The target is a bacterial phosphoribosyl-ATP pyrophosphatase, an enzyme of histidine biosynthesis. The site in question is mostly helical, with some adjoining loop residues, and it mixes charged side chains with aromatic ones. The binder is a nanobody.

Target sequence: MTDAVLSRLAATIRERRAAAADTSYTRQLLDAGPKRCAKKLGEEAAETIIAALSEDDDALTGEAADLVYHLIVLLESRDIAFDDVVAKLEKRMGVSGLAEKEARKSSSGC

Starting nanobody: EVQLVESGGGLVQPGGSLTLSCAASGFTIRRSFMAWYRQAPGKKRELVAAIFKESDILYMDSVKGRFTISRDNAKNSVYLQMNSLRAEDTAVYYCARADGYIQNVDSWGQGTLVTVSS

Folding the sequences together gives this model.
């Protein structure tokens, strides 16, 4: 469920490379390149921190959603798929269907 | 309930100016993504200008340099200053709220008519 939403968001951001430049904010960020995308991510991280310390739960949740958007845009500007980030996290957590399956096979003495 | 109420439309001569206002209620515009759209007779509704938080603004190419979008968080209102108006700017202008940076409109106002004619 959560993975499906983030995957759809990442796909939408990628599709915006073909959007009209004068009417797509995402297209303008991608056209501007990684430096501008990184600056916007940093600004949003600051807004998220402010919301966490001095605003309500709804405000923090909205800023966190905006932060995730800008992270995915930065990754896209460097041609890194969001799924690559998910894969790194899955490996660190040891929660991979293939990795878990292989570990059980090895433990069983095959 | 989310409501967007436009005002300030009217008849104006070419080269003239108008200021459109959009009063929002049922939500705070501070964290919202706000836009003006327009629809001329027989045409699709099209984005005119959008404002994303304080520093990020889009304008369609045909209005750049002539139109300015702004907001006043204290009044919970969005504005469109239209200068150097032309006949092709004649349309019904709609205030809109978008859900996030992907610009999916989730709320529309009723519209205000702008007519640019001698």
């Amino acid at each position: 469920m959560t993975d499906a939403v983030l995957s759809r968001l990442a796909a939408t951001i990628r599709e915006r490379r073909a959007a009209a430049a004068d009417t797509s904010y995402t297209r303008q960020l991608l056209d501007a390149g990684p430096k501008r995308c990184a600056k916007k991510l940093g600004e949003e991280a600051a807004e998220t921190i402010i919301a966490a310390l001095s605003e309500d739960d709804d405000a923090l949740t909205g800023e966190a959603a905006d932060l995730v958007y800008h992270l995915i845009v930065l990754l896209e500007s460097r041609d890194i798929a969001f799924d690559d980030v998910v894969a790194k996290l899955e490996k660190r957590m040891g929660v991979s269907g293939l990795a878990e399956k292989e570990a059980r096979k090895s433990s069983s003495g095959c | 309930e989310v409501q967007l109420v436009e005002s300030g439309g009217g008849l104006v001569q070419p080269g003239g100016s108008l200021t459109l206002s959009c009063a929002a209620s049922g939500f705070t515009i501070r964290r919202s993504f706000m836009a003006w759209y327009r629809q001329a007779p027989g045409k699709k509704r099209e984005l005119v200008a959008a404002i994303f938080k304080e520093s990020d603004i889009l304008y369609m190419d045909s209005v750049k340099g002539r139109f300015t979008i702004s907001r006043d968080n204290a009044k919970n209102s969005v504005y469109l200053q239209m200068n150097s108006l032309r006949a092709e700017d004649t349309a019904v202008y709609y205030c809109a709220r978008a859900d996030g940076y992907i610009q999916n409109v989730d709320s529309w106002g009723q519209g205000t008519l702008v007519t640019v004619s001698s």

Residues are numbered sequentially along each chain, not by an antibody scheme, and each mutant is made from the best design so far and compared with it. All structures and outcomes here are computed predictions, so real binding may differ.

## Y101→H in CDR3

The binder's Y101 lies against target residues Y25, D66, Y69 and H70. With histidine in its place, the mutant ranks about the same, and tyrosine stays. H101 touches the same residues, which suggests that a smaller aromatic ring can fill this spot and that the tyrosine hydroxyl is dispensable.

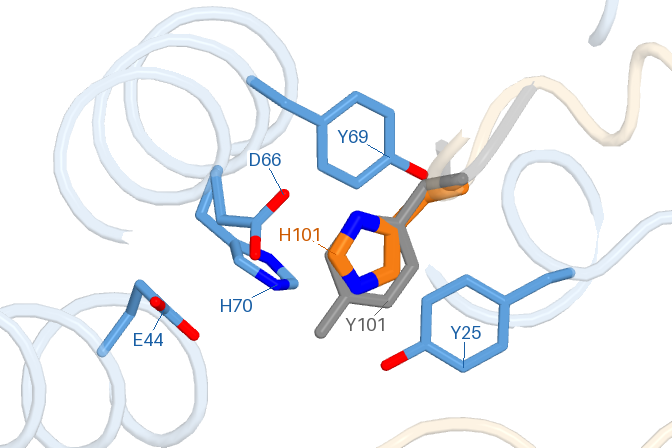
Y101→H, with the old side chain in gray, the new one in orange, and target residues Y25, E44, D66, Y69 and H70 in blue. Throughout, dashed lines are the polar contacts of just the one model drawn; the text follows the consensus of the predictions, so the two can differ.

## R31→V in CDR1

Valine replaces the binder's R31, which forms salt bridges with the target's E55 and E63 and rests against A59. The substitution is expected to hurt and is dropped. V31 makes no lasting contact with the target, probably because a short, uncharged side chain can neither reach nor pair with these glutamates.

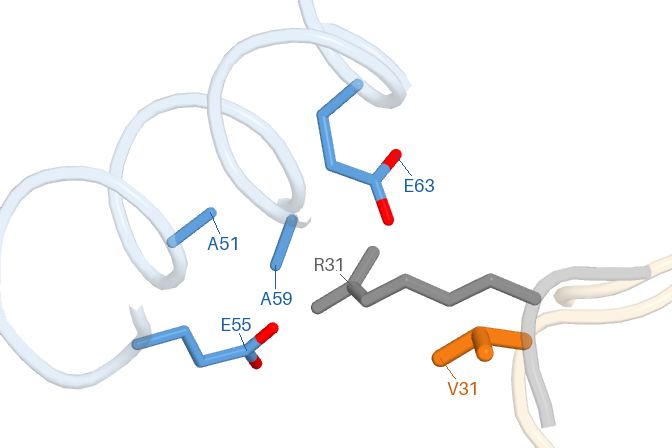
R31→V beside target residues A51, E55, A59 and E63.

## R31→K in CDR1

The same arginine, paired with the target's E55 and E63, now becomes lysine. This mutant ranks higher and becomes the best design so far.

K31 keeps the salt bridges but no longer leans on A59, while the binder's E54 ends up near the like-charged target E44. Lysine may deliver the positive charge with an easier fit, though the contacts do not really explain the gain.

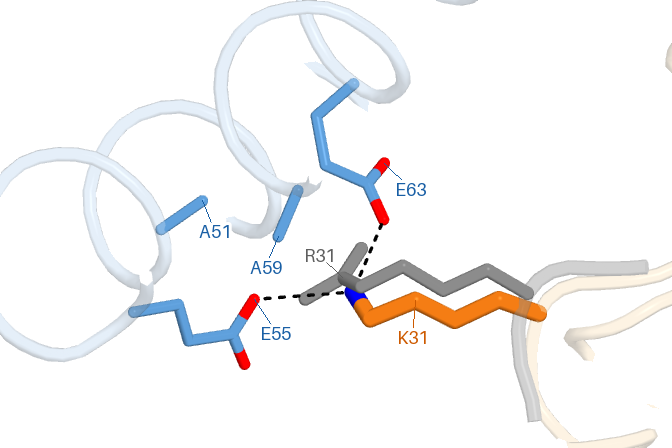
R31→K with the target's A51, E55, A59 and E63.

## F52→M in CDR2

The binder's F52, which sits against the target's Y25, changes to methionine. The substitution is expected to help, and it is carried forward.

M52 still touches Y25. Nearby, the binder's E54 loses its unfavorable closeness to the target's E44, gaining a hydrogen bond to Y25 and a salt bridge with K40. A flexible side chain in place of a rigid ring may let the loop settle into this better arrangement.

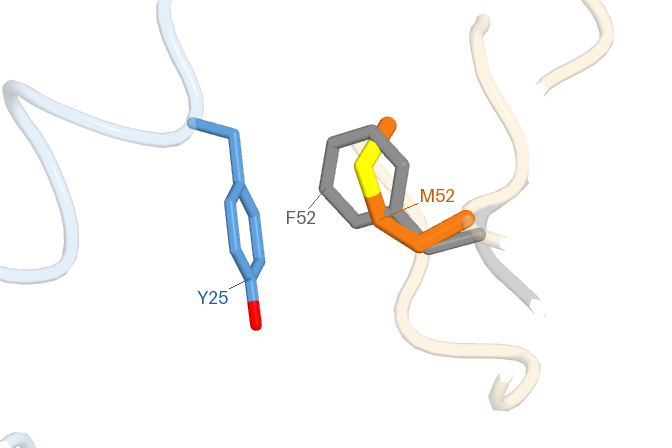
F52→M next to the target's Y25.

## I102→P in CDR3

In the best design so far, I102 touches the target's T12 and Y69 and makes a backbone hydrogen bond to R16. Proline here ranks far lower, so isoleucine stays.

P102 touches only the target's L9, and the binder's E54 loses its new bonds. Proline restricts the backbone and has no amide hydrogen, so it probably forces the loop into a less suitable shape.

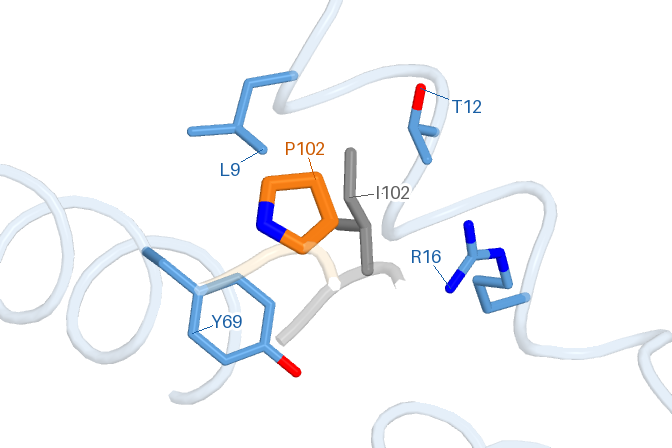
I102→P among target residues L9, T12, R16 and Y69.

## F33→I in CDR1

Isoleucine takes the place of the binder's F33, which only grazes the target's D66. The mutant ranks lower and is set aside. I33 has no consistent target contact, and the salt bridge from binder E54 to target K40 disappears. Direct contacts explain little here, but the ring may support neighboring binder loops.

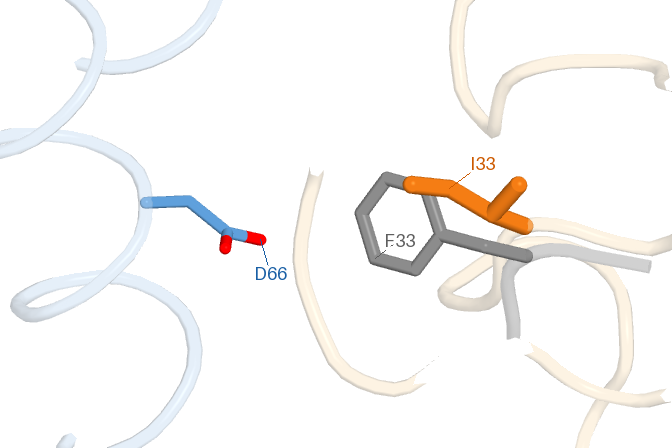
F33→I near the target's D66.

## Q103→Y in CDR3

The binder's Q103 hydrogen-bonds to the backbone of the target's T23 and Y25. Changing it to tyrosine is expected to hurt badly, and glutamine is kept.

Y103 rests against Y25 without those hydrogen bonds, and the binder's E54 parts from the target's K40. One possibility is that the large ring crowds a spot where several binder residues already converge.

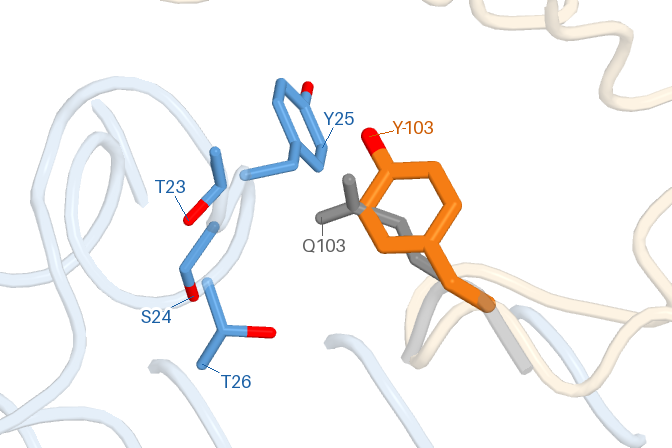
Q103→Y alongside target residues T23, S24, Y25 and T26.

## I102→L in CDR3

Leucine replaces the binder's I102, which contacts the target's T12 and Y69 and has a backbone hydrogen bond to R16. The result ranks higher, making it the best design so far.

L102 preserves all of this and also nestles against R16. Moving the side chain's branch one carbon outward seems to improve the fit without adding bulk.

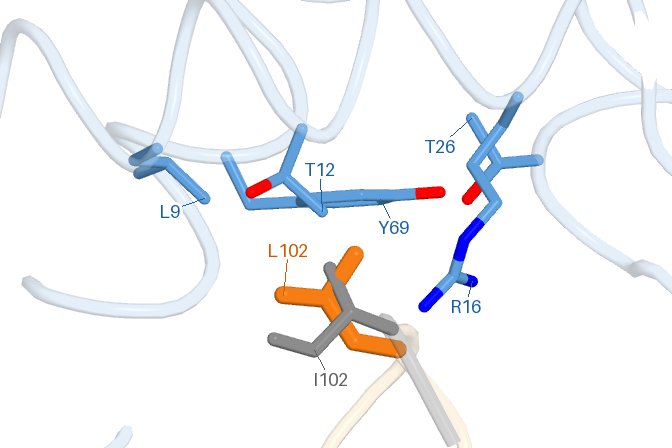
I102→L with the target's L9, T12, R16, T26 and Y69.

## K53→L in CDR2

The binder's K53 forms salt bridges with the target's E44, E63 and D66. When it becomes leucine, the design ranks far lower, and lysine stays.

L53 merely touches the target's E47, and the binder's M52 and E54 both lose hold of target Y25. The likely problem is that a cluster of negative charges now faces a hydrocarbon where it had a positive partner.

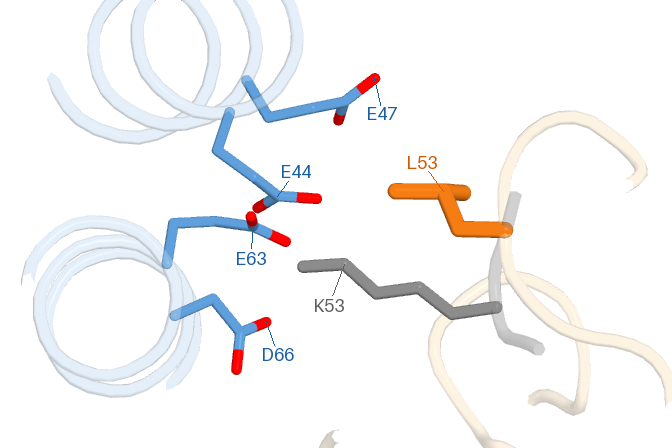
K53→L facing target residues E44, E47, E63 and D66.

## Y101→A in CDR3

Alanine removes the ring that the binder's Y101 sets against the target's Y25, D66, Y69 and H70. This is expected to hurt a great deal and is not adopted.

A101 still reaches Y25 and Y69 but loses D66 and H70, and the binder's E54 gives up its bonds. Since histidine is tolerated, the cost probably comes from leaving a ring-sized space empty.

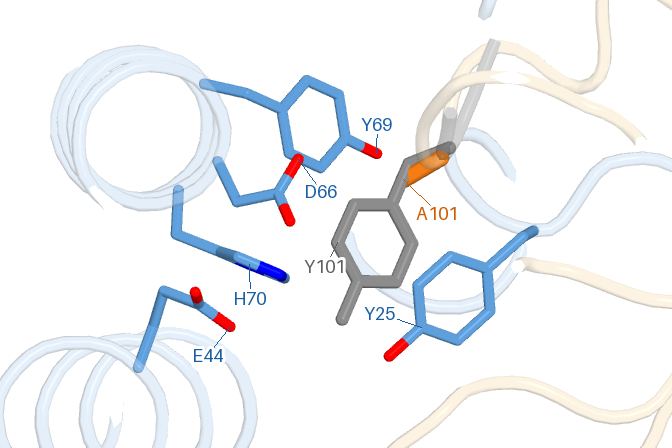
Y101→A amid the target's Y25, D66, Y69 and H70.

## L58→Y in CDR2

The binder's L58, lying along the target's T23, S24, Y25 and Q28, becomes tyrosine. The mutant ranks far lower, so leucine remains.

Y58 keeps Q28 and gains a hydrogen bond to the backbone of the target's D22, but it leaves T23 through Y25. The binder's L47 and E54 lose contacts too. The ring appears too large to sit where leucine does, and the new bond does not compensate.

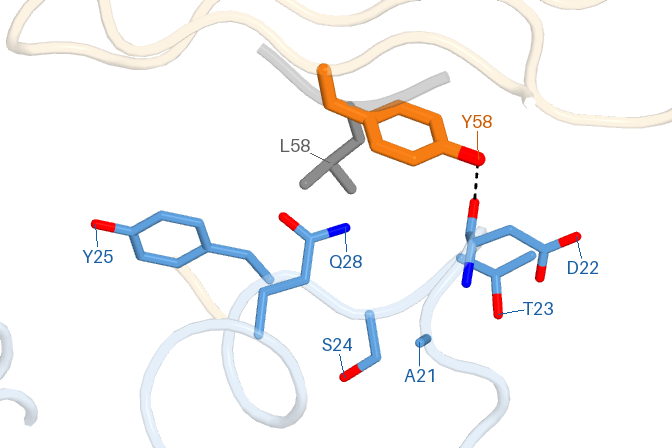
L58→Y beside target residues A21 through Y25 and Q28.

## Y101→E in CDR3

Glutamate is next to replace the binder's Y101 among the target's Y25, D66, Y69 and H70. It ranks lower and is discarded.

E101 keeps all but H70, yet it brings a negative charge close to the target's E44 and D66. Repulsion is a plausible cause, while partly filling the space may explain why it costs less than alanine.

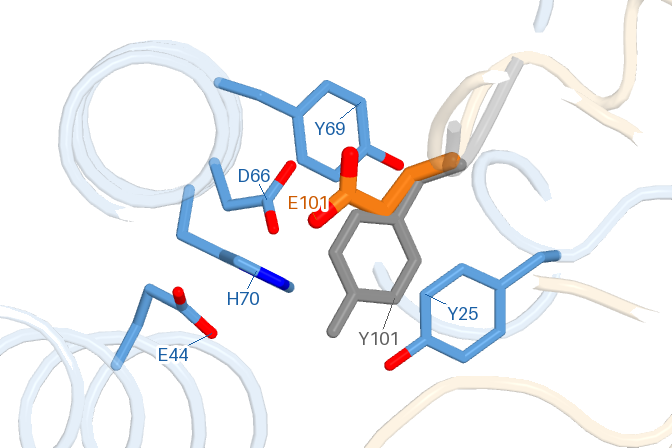
Y101→E with target residues Y25, E44, D66, Y69 and H70.

## E54→G in CDR2

The binder's E54 has a hydrogen bond to the target's Y25 and a salt bridge with K40. Swapping it for glycine is expected to hurt, and glutamate stays. G54 makes no stable contact with the target. The missing polar interactions, perhaps along with a looser loop, would account for the drop.

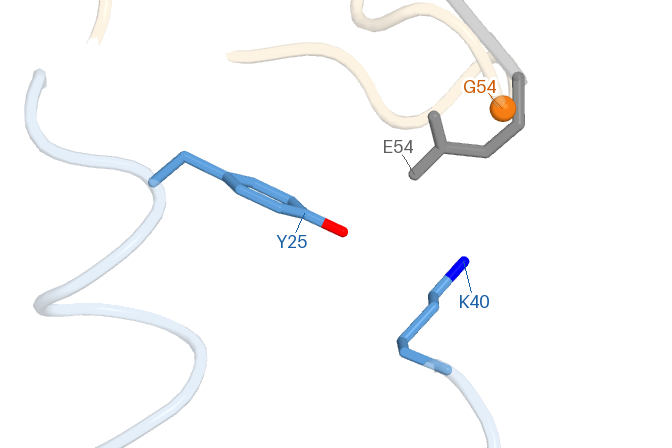
E54→G near the target's Y25 and K40.

## E54→D in CDR2

Aspartate shortens the same binder glutamate, the partner of target Y25 and K40, by one carbon. The ranking is essentially unchanged, and E54 is retained.

D54 holds the salt bridge with K40, although it loses the bond to Y25 and sits near the target's negative E43. Set beside the glycine result, this suggests that the charge pairing matters more than the hydrogen bond.

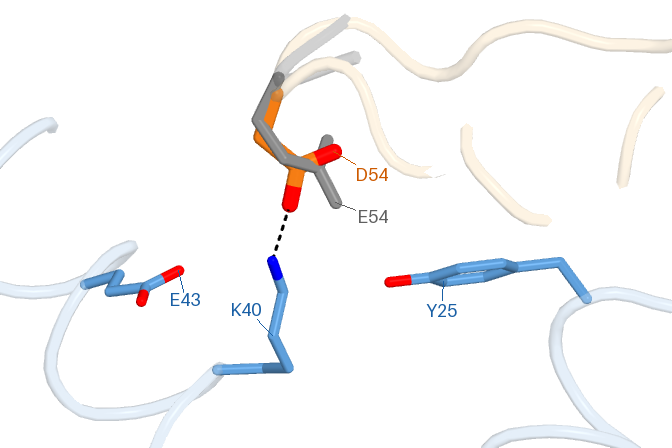
E54→D with target residues Y25, K40 and E43.

## Q103→L in CDR3

Leucine stands in for the binder's Q103, whose side chain bonds to the target backbone at T23 and Y25. The substitution is expected neither to help nor to hurt, so glutamine stays.

L103 has no persistent target contact. Glutamine's hydrogen bonds therefore look dispensable, and tyrosine's earlier penalty more likely reflects its bulk or shape.

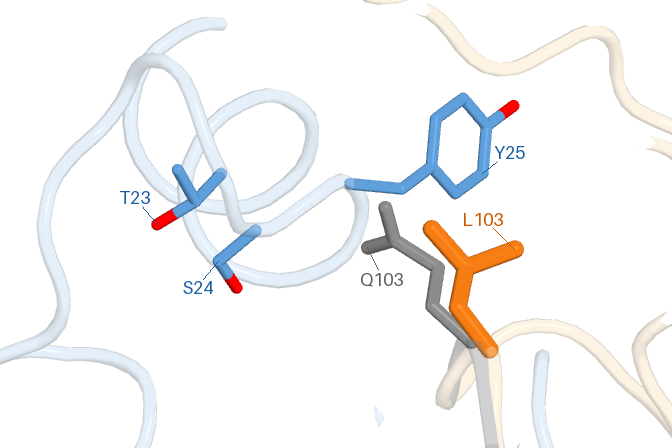
Q103→L alongside the target's T23, S24 and Y25.

## L102→Y in CDR3

The binder's L102 fits against the target's T12, R16 and Y69, with a backbone hydrogen bond to R16. A tyrosine at this position ranks far lower and is not kept.

Y102 retains the hydrogen bond, but its side chain trades leucine's neighbors for the target's L9. The binder's K31 and E54 also lose interactions, hinting that an oversized ring shifts the wider interface.

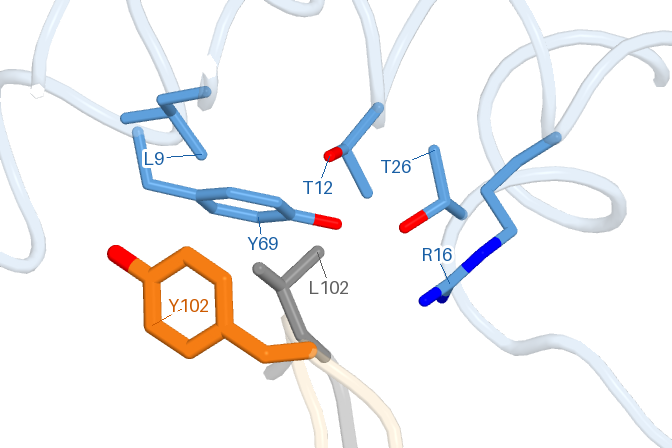
L102→Y among target residues L9, T12, R16, T26 and Y69.

## L102→F in CDR3

Phenylalanine now replaces the binder's L102 beside the target's T12, R16 and Y69. This substitution is expected to hurt, and leucine stays.

F102 keeps those neighbors and adds the target's L9 and I13, but the backbone hydrogen bond to R16 goes, as do the bonds made by binder E54. The ring seems to win its extra contact at the expense of the fit elsewhere.

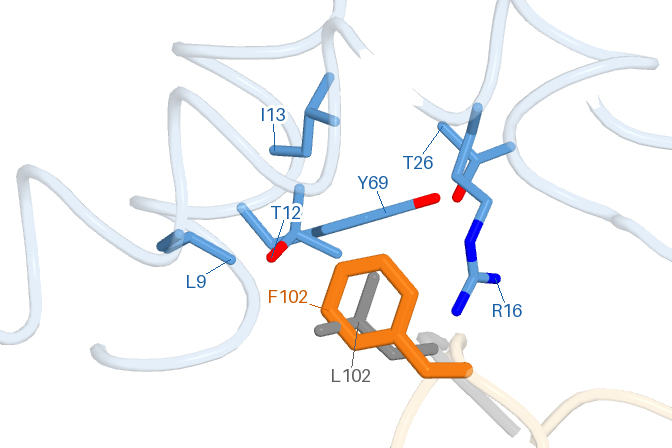
L102→F with the target's L9, T12, I13, R16 and Y69.

## Q103→G in CDR3

Glycine strips away the side chain with which the binder's Q103 bonds to the backbone of target T23 and Y25. The mutant ranks far lower and is dropped.

G103 does not engage the target, and the binder's E54 loses its partners. Leucine lacks glutamine's hydrogen bonds too and pays no penalty, so the likelier cause is that glycine leaves the loop too flexible or poorly supported.

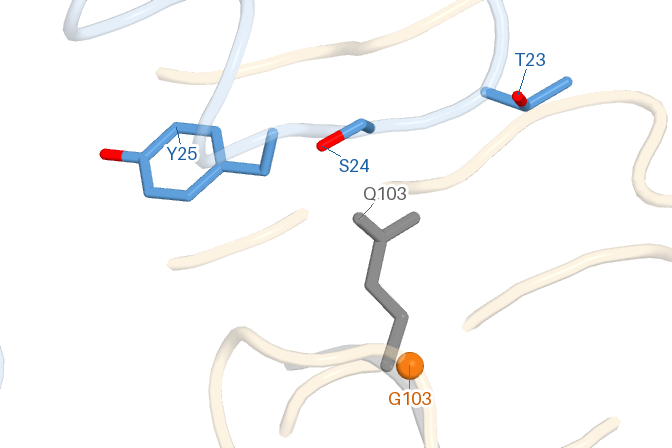
Q103→G next to target residues T23, S24 and Y25.

## The best design overall

The best design carries R31→K, F52→M and I102→L. It ranks far higher than the starting nanobody, and its interface is predicted with confidence.

Final sequence: EVQLVESGGGLVQPGGSLTLSCAASGFTIRKSFMAWYRQAPGKKRELVAAIMKESDILYMDSVKGRFTISRDNAKNSVYLQMNSLRAEDTAVYYCARADGYLQNVDSWGQGTLVTVSS

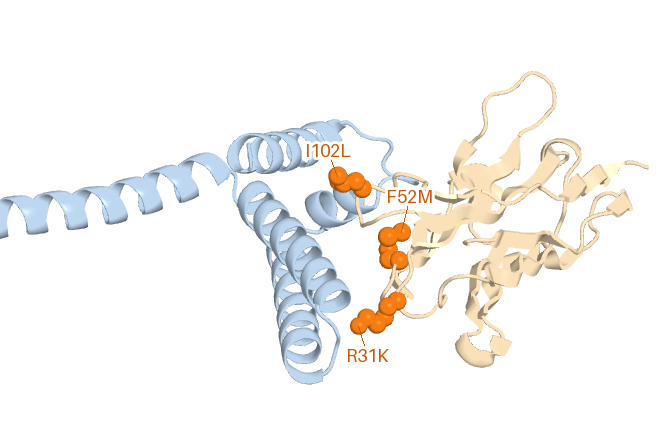
The whole final complex, with the target in pale blue, the binder in pale orange, and the side chains from R31→K, F52→M and I102→L as orange spheres.

## What this target wants from a binder

The predictions favor matching the target's charges patch by patch. Binder K31 pairs with target E47, E55 and E63, and binder K53 with target E44, E63 and D66. The target's basic patch calls for the opposite charge: either glutamate or aspartate at binder position 54 pairs with K40. The binder's D56, never varied, reaches both R36 and K40.

The target's Y25 is the hub of the modelled interface, surrounded by the binder's M52, E54, D56, L58, Y101 and Q103. Here the predictions favor methionine over phenylalanine at 52, leucine at 58, a tyrosine or histidine ring at 101, and a medium-sized side chain such as glutamine or leucine at 103. At binder position 102, leucine suits the target's T12, R16 and Y69 best of the residues tried. Phenylalanine is preferred to isoleucine at 33, despite little direct contact.

The changes predicted to weaken binding are hydrophobic replacements for the positive charges at 31 and 53, a tiny or acidic residue at 101, glycine at 54 or 103, proline at 102, and bulky aromatic rings at 58, 102 or 103.